# Side-chain swaps in a minibinder against a Cucurbita BRANCHLESS TRICHOME-like protein

The helices at this site on the Cucurbita protein BRANCHLESS TRICHOME-like intersperse leucine, methionine and valine with glutamate, arginine and lysine. A binder has to cover the nonpolar groups without burying the nearby charges unpaired.

Target sequence: MEEEMVMVMMNDDTSPRWKLYENPFYINTPHKSSTTNGNPFKRRMDWELHLERNHILELQTQLRYERKARKKVESLAKRLLKELNEERKQREAMEGVCHELATHISSHQPHKEIQEERNMLRLAPALREERLQMKLAEVKTVFEHMLSQLQSETTTTFPGGGRYGRRRD

Starting binder, 66 residues: MSLFSRAPQLSPEQQEKGVAFLRALLRKARRVYPGNPRKIRELHRIILRWARNNGIDTDEVLAGAR

Predicted starting complex, target first:
Amino acid sequence: MEEEMVMVMMNDDTSPRWKLYENPFYINTPHKSSTTNGNPFKRRMDWELHLERNHILELQTQLRYERKARKKVESLAKRLLKELNEERKQREAMEGVCHELATHISSHQPHKEIQEERNMLRLAPALREERLQMKLAEVKTVFEHMLSQLQSETTTTFPGGGRYGRRRD
Amino acid sequence: MSLFSRAPQLSPEQQEKGVAFLRALLRKARRVYPGNPRKIRELHRIILRWARNNGIDTDEVLAGAR
Repeated sequence: MEEEMVMVMMNDDTSPRWKLYENPFYINTPHKSSTTNGNPFKRRMDWELHLERNHILELQTQLRYERKARKKVESLAKRLLKELNEERKQREAMEGVCHELATHISSHQPHKEIQEERNMLRLAPALREERLQMKLAEVKTVFEHMLSQLQSETTTTFPGGGRYGRRRD
Repeated sequence: MSLFSRAPQLSPEQQEKGVAFLRALLRKARRVYPGNPRKIRELHRIILRWARNNGIDTDEVLAGAR
């Protein structure tokens, strides 16, 4: 089973300690031009610095969106856990009501009332499971939307470079 | 978009059975604790909150549980 997102973030067996930052940004092969203003090497250097600056800005934007997505997922998880806990409390309170009323009432017609109570308690778990599945589906939809929005914004805002020609997505 | 705004949708049969069951519980609470309106109100609150969170029509439940 392959890790999906971890491959981008983790430094497992493919973590050669960020070879992208080892020495790829060292641009040191300018011709030894002796001119000054209007120097072709200076103009190329300025253009290359502009490209690198734009790439850094894109990475900063992507990091900001990834932080936003992470924060939203964490907030969503907290709300889901809180709602699951509240639903558990409501279920336990209702089960307590049913038990209290069943044990306090005379048993003159226990079979009919007990069977109806048992049928309703079975219905309640089914309704809770359906409600949980609906909420899980909504969480998944929100998560996929945030990922799609993040991918779309990083792809469309990148002005260009070596990777520019690969824009299929 | 609100994650928690949706209530479950019940079939008409589930709605009818749920309403009948909860009406019986509301009446049972009054039978078990006659003369204790505070306890009756507490039990009714729990029952009606459960009804709302499970998509059971609380107006229908109350209409038959006088």

A script chose the swaps, and each design was built from and compared with the current lead, the best design up to that point. All structures and outcomes here were computed, and none was measured.

## Design 1: L10Q/L22F/I46L

In the starting binder, loop residue L10 lay against target L127, L22 in helix 2 grazed target M94, and I46 in helix 3 covered target A93 and V97. The variant ranked far lower and was dropped. It could not be placed reliably on the target. Lost nonpolar contact or altered shape may have been responsible, but no swap could be singled out.

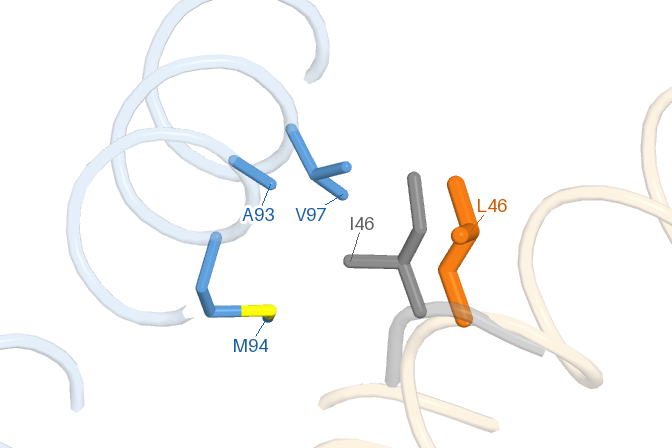
I46L beside target A93, M94 and V97, with the old side chain gray, the new one orange and target residues blue. In every panel, a dashed line is a polar contact in that particular model; a bond that most other predictions lack is treated as absent in the text.

## Design 2: L22M/L43A/W50M

Alongside L22, these swaps changed two helix 3 residues: L43, which met target V97, and W50, which met target M94 and A124. The calculation strongly disfavored the combination and gave no dependable binding geometry. Shrinking two hydrophobic side chains together plausibly left this patch poorly filled.

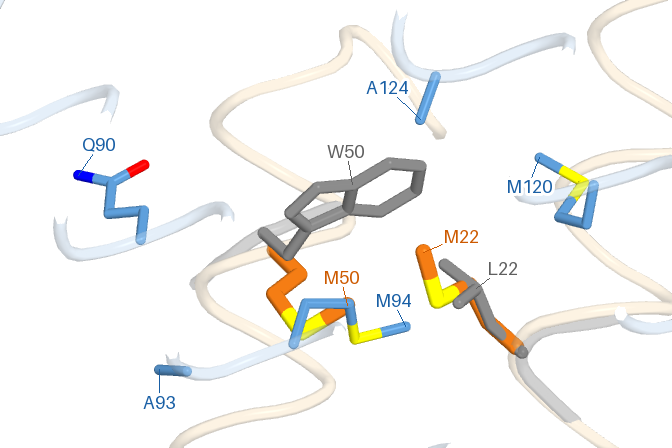
W50M and L22M, overlaid on the earlier pose, near target Q90, A93, M94, M120 and A124.

## Design 3: R49K

Binder R49, in helix 3, rested against target Q90. With lysine there, predicted affinity was essentially unchanged, and the starting design remained the current lead. K49 only brushed Q90, suggesting that close contact from this position mattered little.

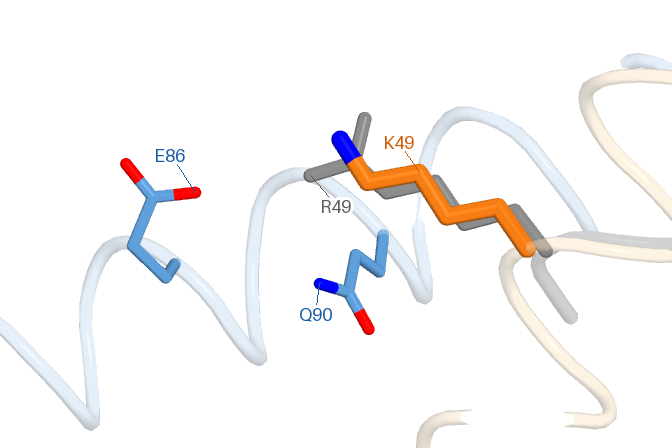
R49K with target E86 and Q90.

## Design 4: K28R

From helix 2, binder K28 lay along target L101 and I105 and formed a salt bridge with E113. The swap ranked about level and was not kept. Arginine lost I105 but retained L101 and the salt bridge, so either long, positive side chain seemed adequate.

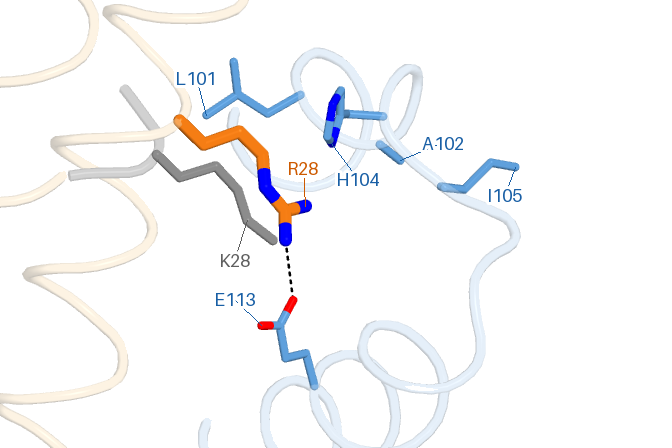
K28R among target L101, A102, H104, I105 and E113.

## Design 5: L10E/Y33L/N53R

Binder L10 touched target L127, and loop residue Y33 hydrogen-bonded to target E100. N53 in helix 3 hydrogen-bonded to target Q90 and made a backbone hydrogen bond with R131. This design underperformed badly in silico. No trustworthy complex emerged, so the cause stayed uncertain, although leucine could not have reproduced the hydrogen bond of a tyrosine hydroxyl.

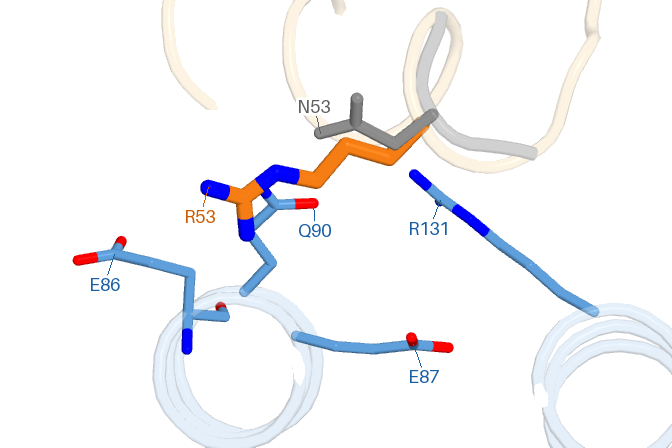
N53R, overlaid on the earlier pose, near target E86, E87, Q90 and R131.

## Design 6: G18Q

Binder G18, in helix 2, scarcely reached target M120. Predicted affinity rose with glutamine, and this design became the current lead. Q18 hydrogen-bonded to the backbone of M120, while binder A7 gained contact with target R131, and binder P8 with target E130 and M134. The added side chain probably helped by spanning a gap that glycine left open.

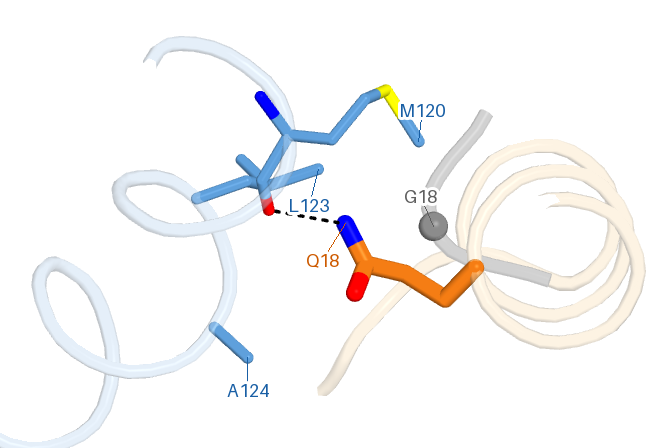
G18Q with target M120, L123 and A124.

## Design 7: M1N/I46Y/R49Q

The binder's terminal M1 had no lasting partner, I46 sat on target A93, M94 and V97, and R49 leaned on target Q90. The variant fell far below the current lead, with no reliable placement. Tyrosine may have been too bulky or polar for the patch under position 46, though its effect was not isolated.

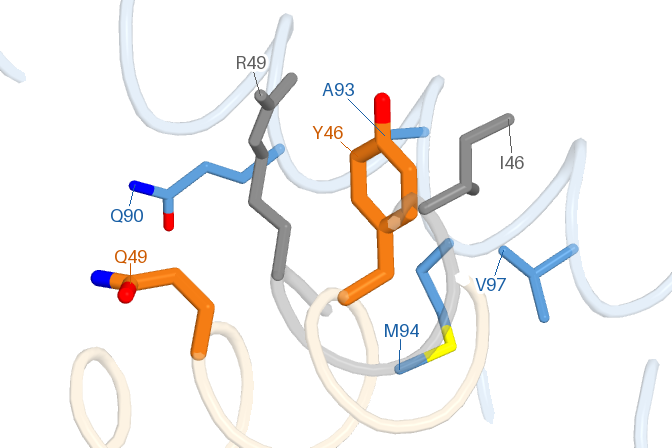
I46Y and R49Q near target Q90, A93, M94 and V97.

## Design 8: R6H/A7K/N53Q

In helix 1, binder R6 had no stable contact and A7 touched target R131; in helix 3, N53 hydrogen-bonded to target Q90. The calculation was indifferent to these swaps, and they were left behind. H6 grazed target K135 and K7 found no regular partner. Q53 stayed against Q90 but traded that hydrogen bond for a backbone one with target R128, so gains and losses may have cancelled.

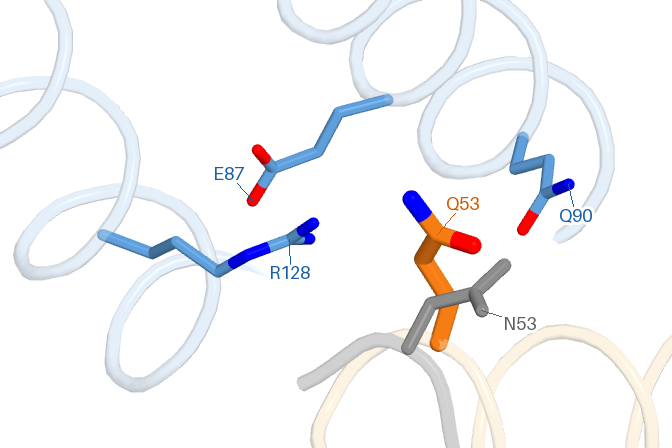
N53Q with target E87, Q90 and R128.

## Design 9: F4L/A24F/W50Y

Neither binder F4 in helix 1 nor A24 in helix 2 consistently engaged the target in the current lead, whereas W50 contacted target Q90, M94, L121 and P125. The design outperformed the current lead in silico, and all three swaps were carried forward.

The binder shifted on the target. L4 settled against target E83, L84 and E87, with a backbone hydrogen bond to E83. F24 covered target E117, M120 and L121, and Y50 met target Q90, M94 and R128. New packing at two idle positions was a plausible explanation, but the credit could not be divided.

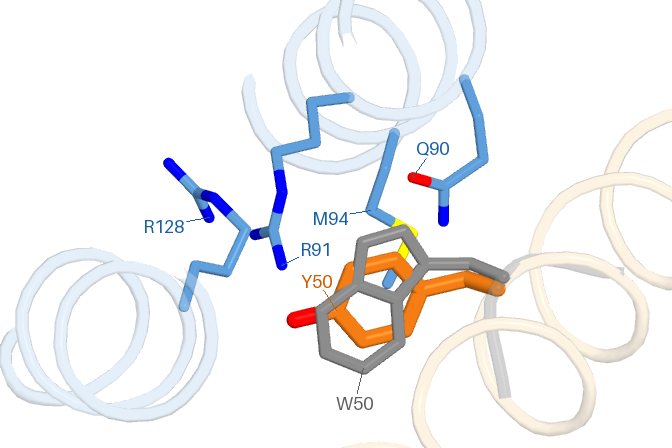
W50Y, with the old binder overlaid on the new pose, near target Q90, R91, M94 and R128.

## Design 10: K28Y/Y33H/Y50V

Binder K28 now touched target L101, hydrogen-bonded to the H104 backbone and paired with E117. Binder Y33 still bonded to target E100, and Y50 lay over target M94 and its neighbors. Predicted affinity fell sharply, and the binder's position became uncertain. Removing a charge, shortening a hydrogen-bond donor and losing a ring could each have contributed.

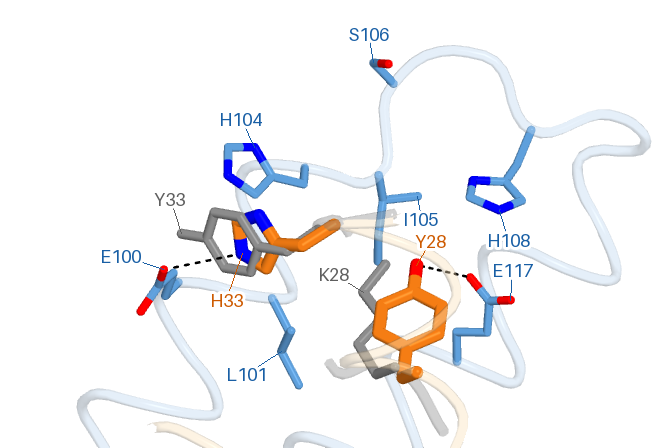
K28Y and Y33H near target E100, L101, H104 and E117.

## Design 11: L10I/L22R/Y50Q

Binder L10 contacted target R131 and M134, L22 skimmed target M94, and Y50 spanned target Q90, M94 and R128. The variant ranked lower and was set aside. I10 hardly reached R131, and Q50 kept only M94, which R22 also contacted. Thinner packing at positions 10 and 50 may have outweighed that addition.

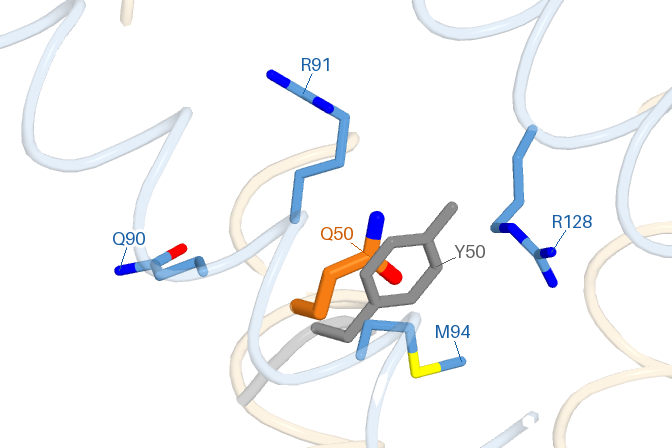
Y50Q with target Q90, R91, M94 and R128.

## Design 12: Q18I

In the shifted pose, binder Q18 hydrogen-bonded to the backbone of target L127. This single swap was heavily disfavored by the calculation. Isoleucine made only glancing contact with L127, and helix 1 contacts also rearranged. A shorter, nonpolar side chain cannot donate that hydrogen bond, which suggested that both reach and polarity mattered here.

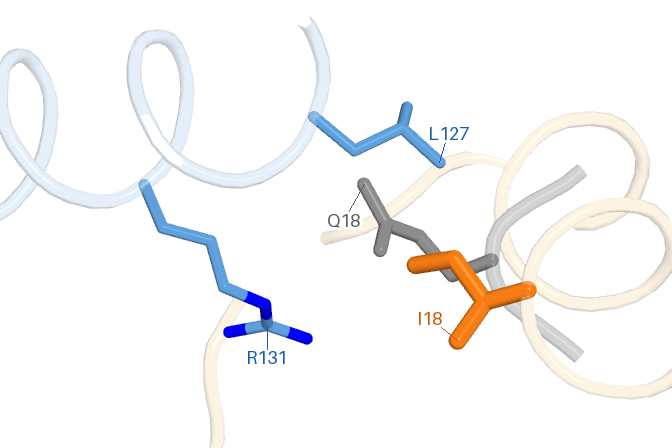
Q18I beside target L127 and R131.

## Design 13: K17E

Binder K17, in helix 2, lay against target L127. Reversing its charge lowered predicted affinity, so lysine stayed. E17 kept only a trace of the contact. Lysine's longer hydrocarbon stem probably suited the leucine better, although an electrostatic contribution could not be excluded.

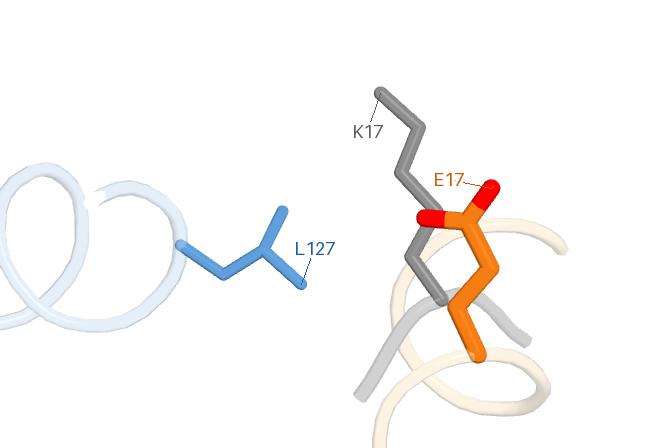
K17E beside target L127.

## Design 14: R6K/L10S/L22F

Binder R6 formed a salt bridge with target E138, L10 rested on target R131 and M134, and L22 lightly touched target M94. The combination underperformed in silico and was discarded. K6 had no persistent contact, S10 merely brushed target E130 and M134, and F22 pressed against M94. As in design 11, fuller contact at position 22 apparently failed to offset losses elsewhere.

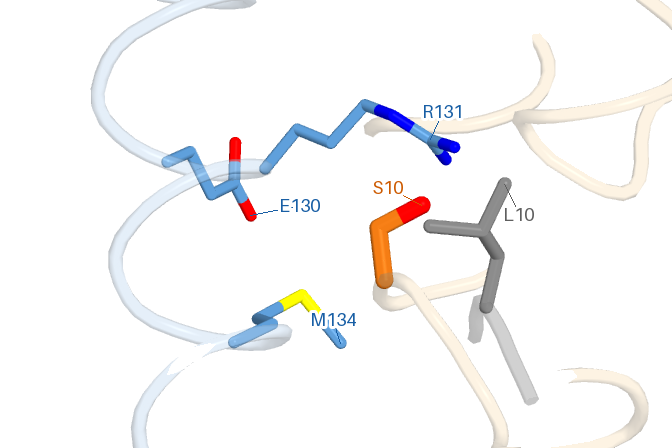
L10S near target E130, R131 and M134.

## Design 15: A7L/P8V/F21M

Binder A7 touched target K135, and loop residue P8 made a backbone hydrogen bond with target R131. F21 in helix 2 contacted target M94, M120, A124 and L127. The calculation favored this design, making it the current lead.

V8 preserved the hydrogen bond and added packing against target R131, M134 and E138. L7 also reached E138, while M21 kept just A124 and L127. Closer packing of the loop may have driven the gain, but no swap was tested alone.

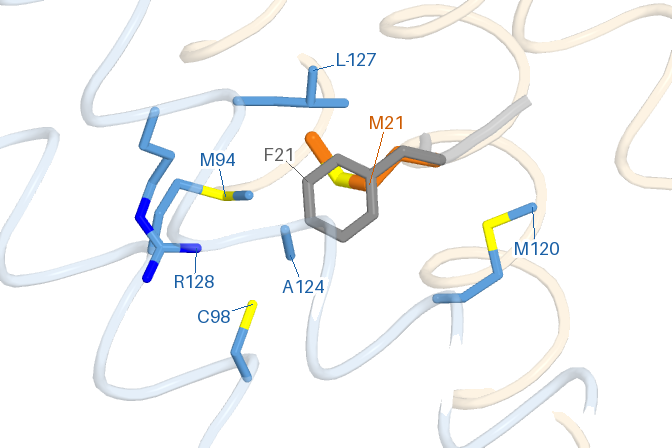
F21M among target M94, C98, M120, A124, L127 and R128.

## Design 16: N54E

Binder N54, in helix 3, hydrogen-bonded to target R131 and K135. The glutamate variant ranked higher and took over as the current lead. E54 formed salt bridges with target R91, R131 and K135. Placing a negative charge in this positive cluster likely outweighed repulsion from nearby target E87.

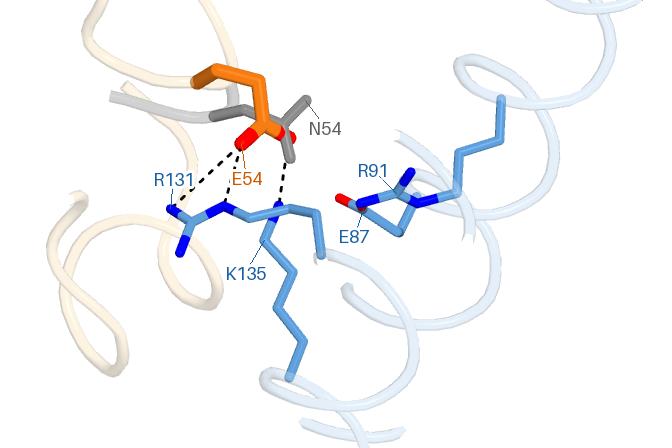
N54E with target E87, R91, R131 and K135.

## Design 17: L4M/A20V/R31W

Binder L4 nestled among target E83, L84, E87 and K135. In helix 2, A20 and R31 made marginal contact with target M120 and Q109, respectively. Predicted affinity dropped steeply, and the swaps were not retained.

M4 kept leucine's partners and added target V139, and V20 met M120. W31 had no steady partner, and binder A29 lost target L101. These modest changes did not explain so large a fall.

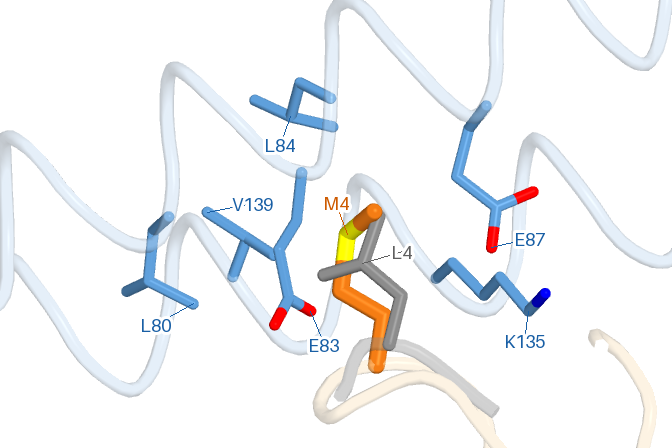
L4M among target L80, E83, L84, E87, K135 and V139.

## The final design

Design 16 was the best overall and ranked far above the start. It carried F4L/A7L/P8V/G18Q/F21M/A24F/W50Y/N54E, and its interface was predicted with confidence.

Final sequence: MSLLSRLVQLSPEQQEKQVAMLRFLLRKARRVYPGNPRKIRELHRIILRYARNEGIDTDEVLAGAR

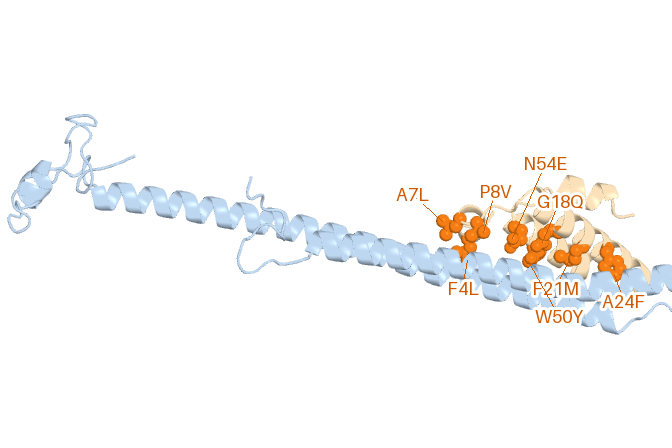
The final complex, with the target pale blue, the binder pale orange and side chains that differ from the start as orange spheres.

## What this target wants from a binder

The predictions favored broad nonpolar packing supported by well-placed polar groups. Single swaps gave the clearest evidence: glutamine at binder position 18, long enough to reach the target backbone in earlier leads; glutamate at 54, facing target R91, R131 and K135; and lysine over glutamate at 17, beside target L127.

In the favored model, binder L25, L43, I46, I47 and Y50 covered the target patch of A93, M94, V97 and C98. Binder M21 and F24 covered target M120, L121, A124 and L127, while aliphatic L4, V8 and L10 extended the interface toward target L84 and M134. Binder Y33 and K39 supplied a hydrogen bond and a positive charge to target E100, and K28 paired with target E117. In the starting pose, lysine and arginine served about equally at 28 and 49.

The calculations argued against isoleucine at 18. They also disfavored every design that removed the aromatic ring at 50 or replaced binder L10, L22, Y33 or I46, although those swaps always came with others and remain tentative warnings. Extra contacts alone did not guarantee higher predicted affinity.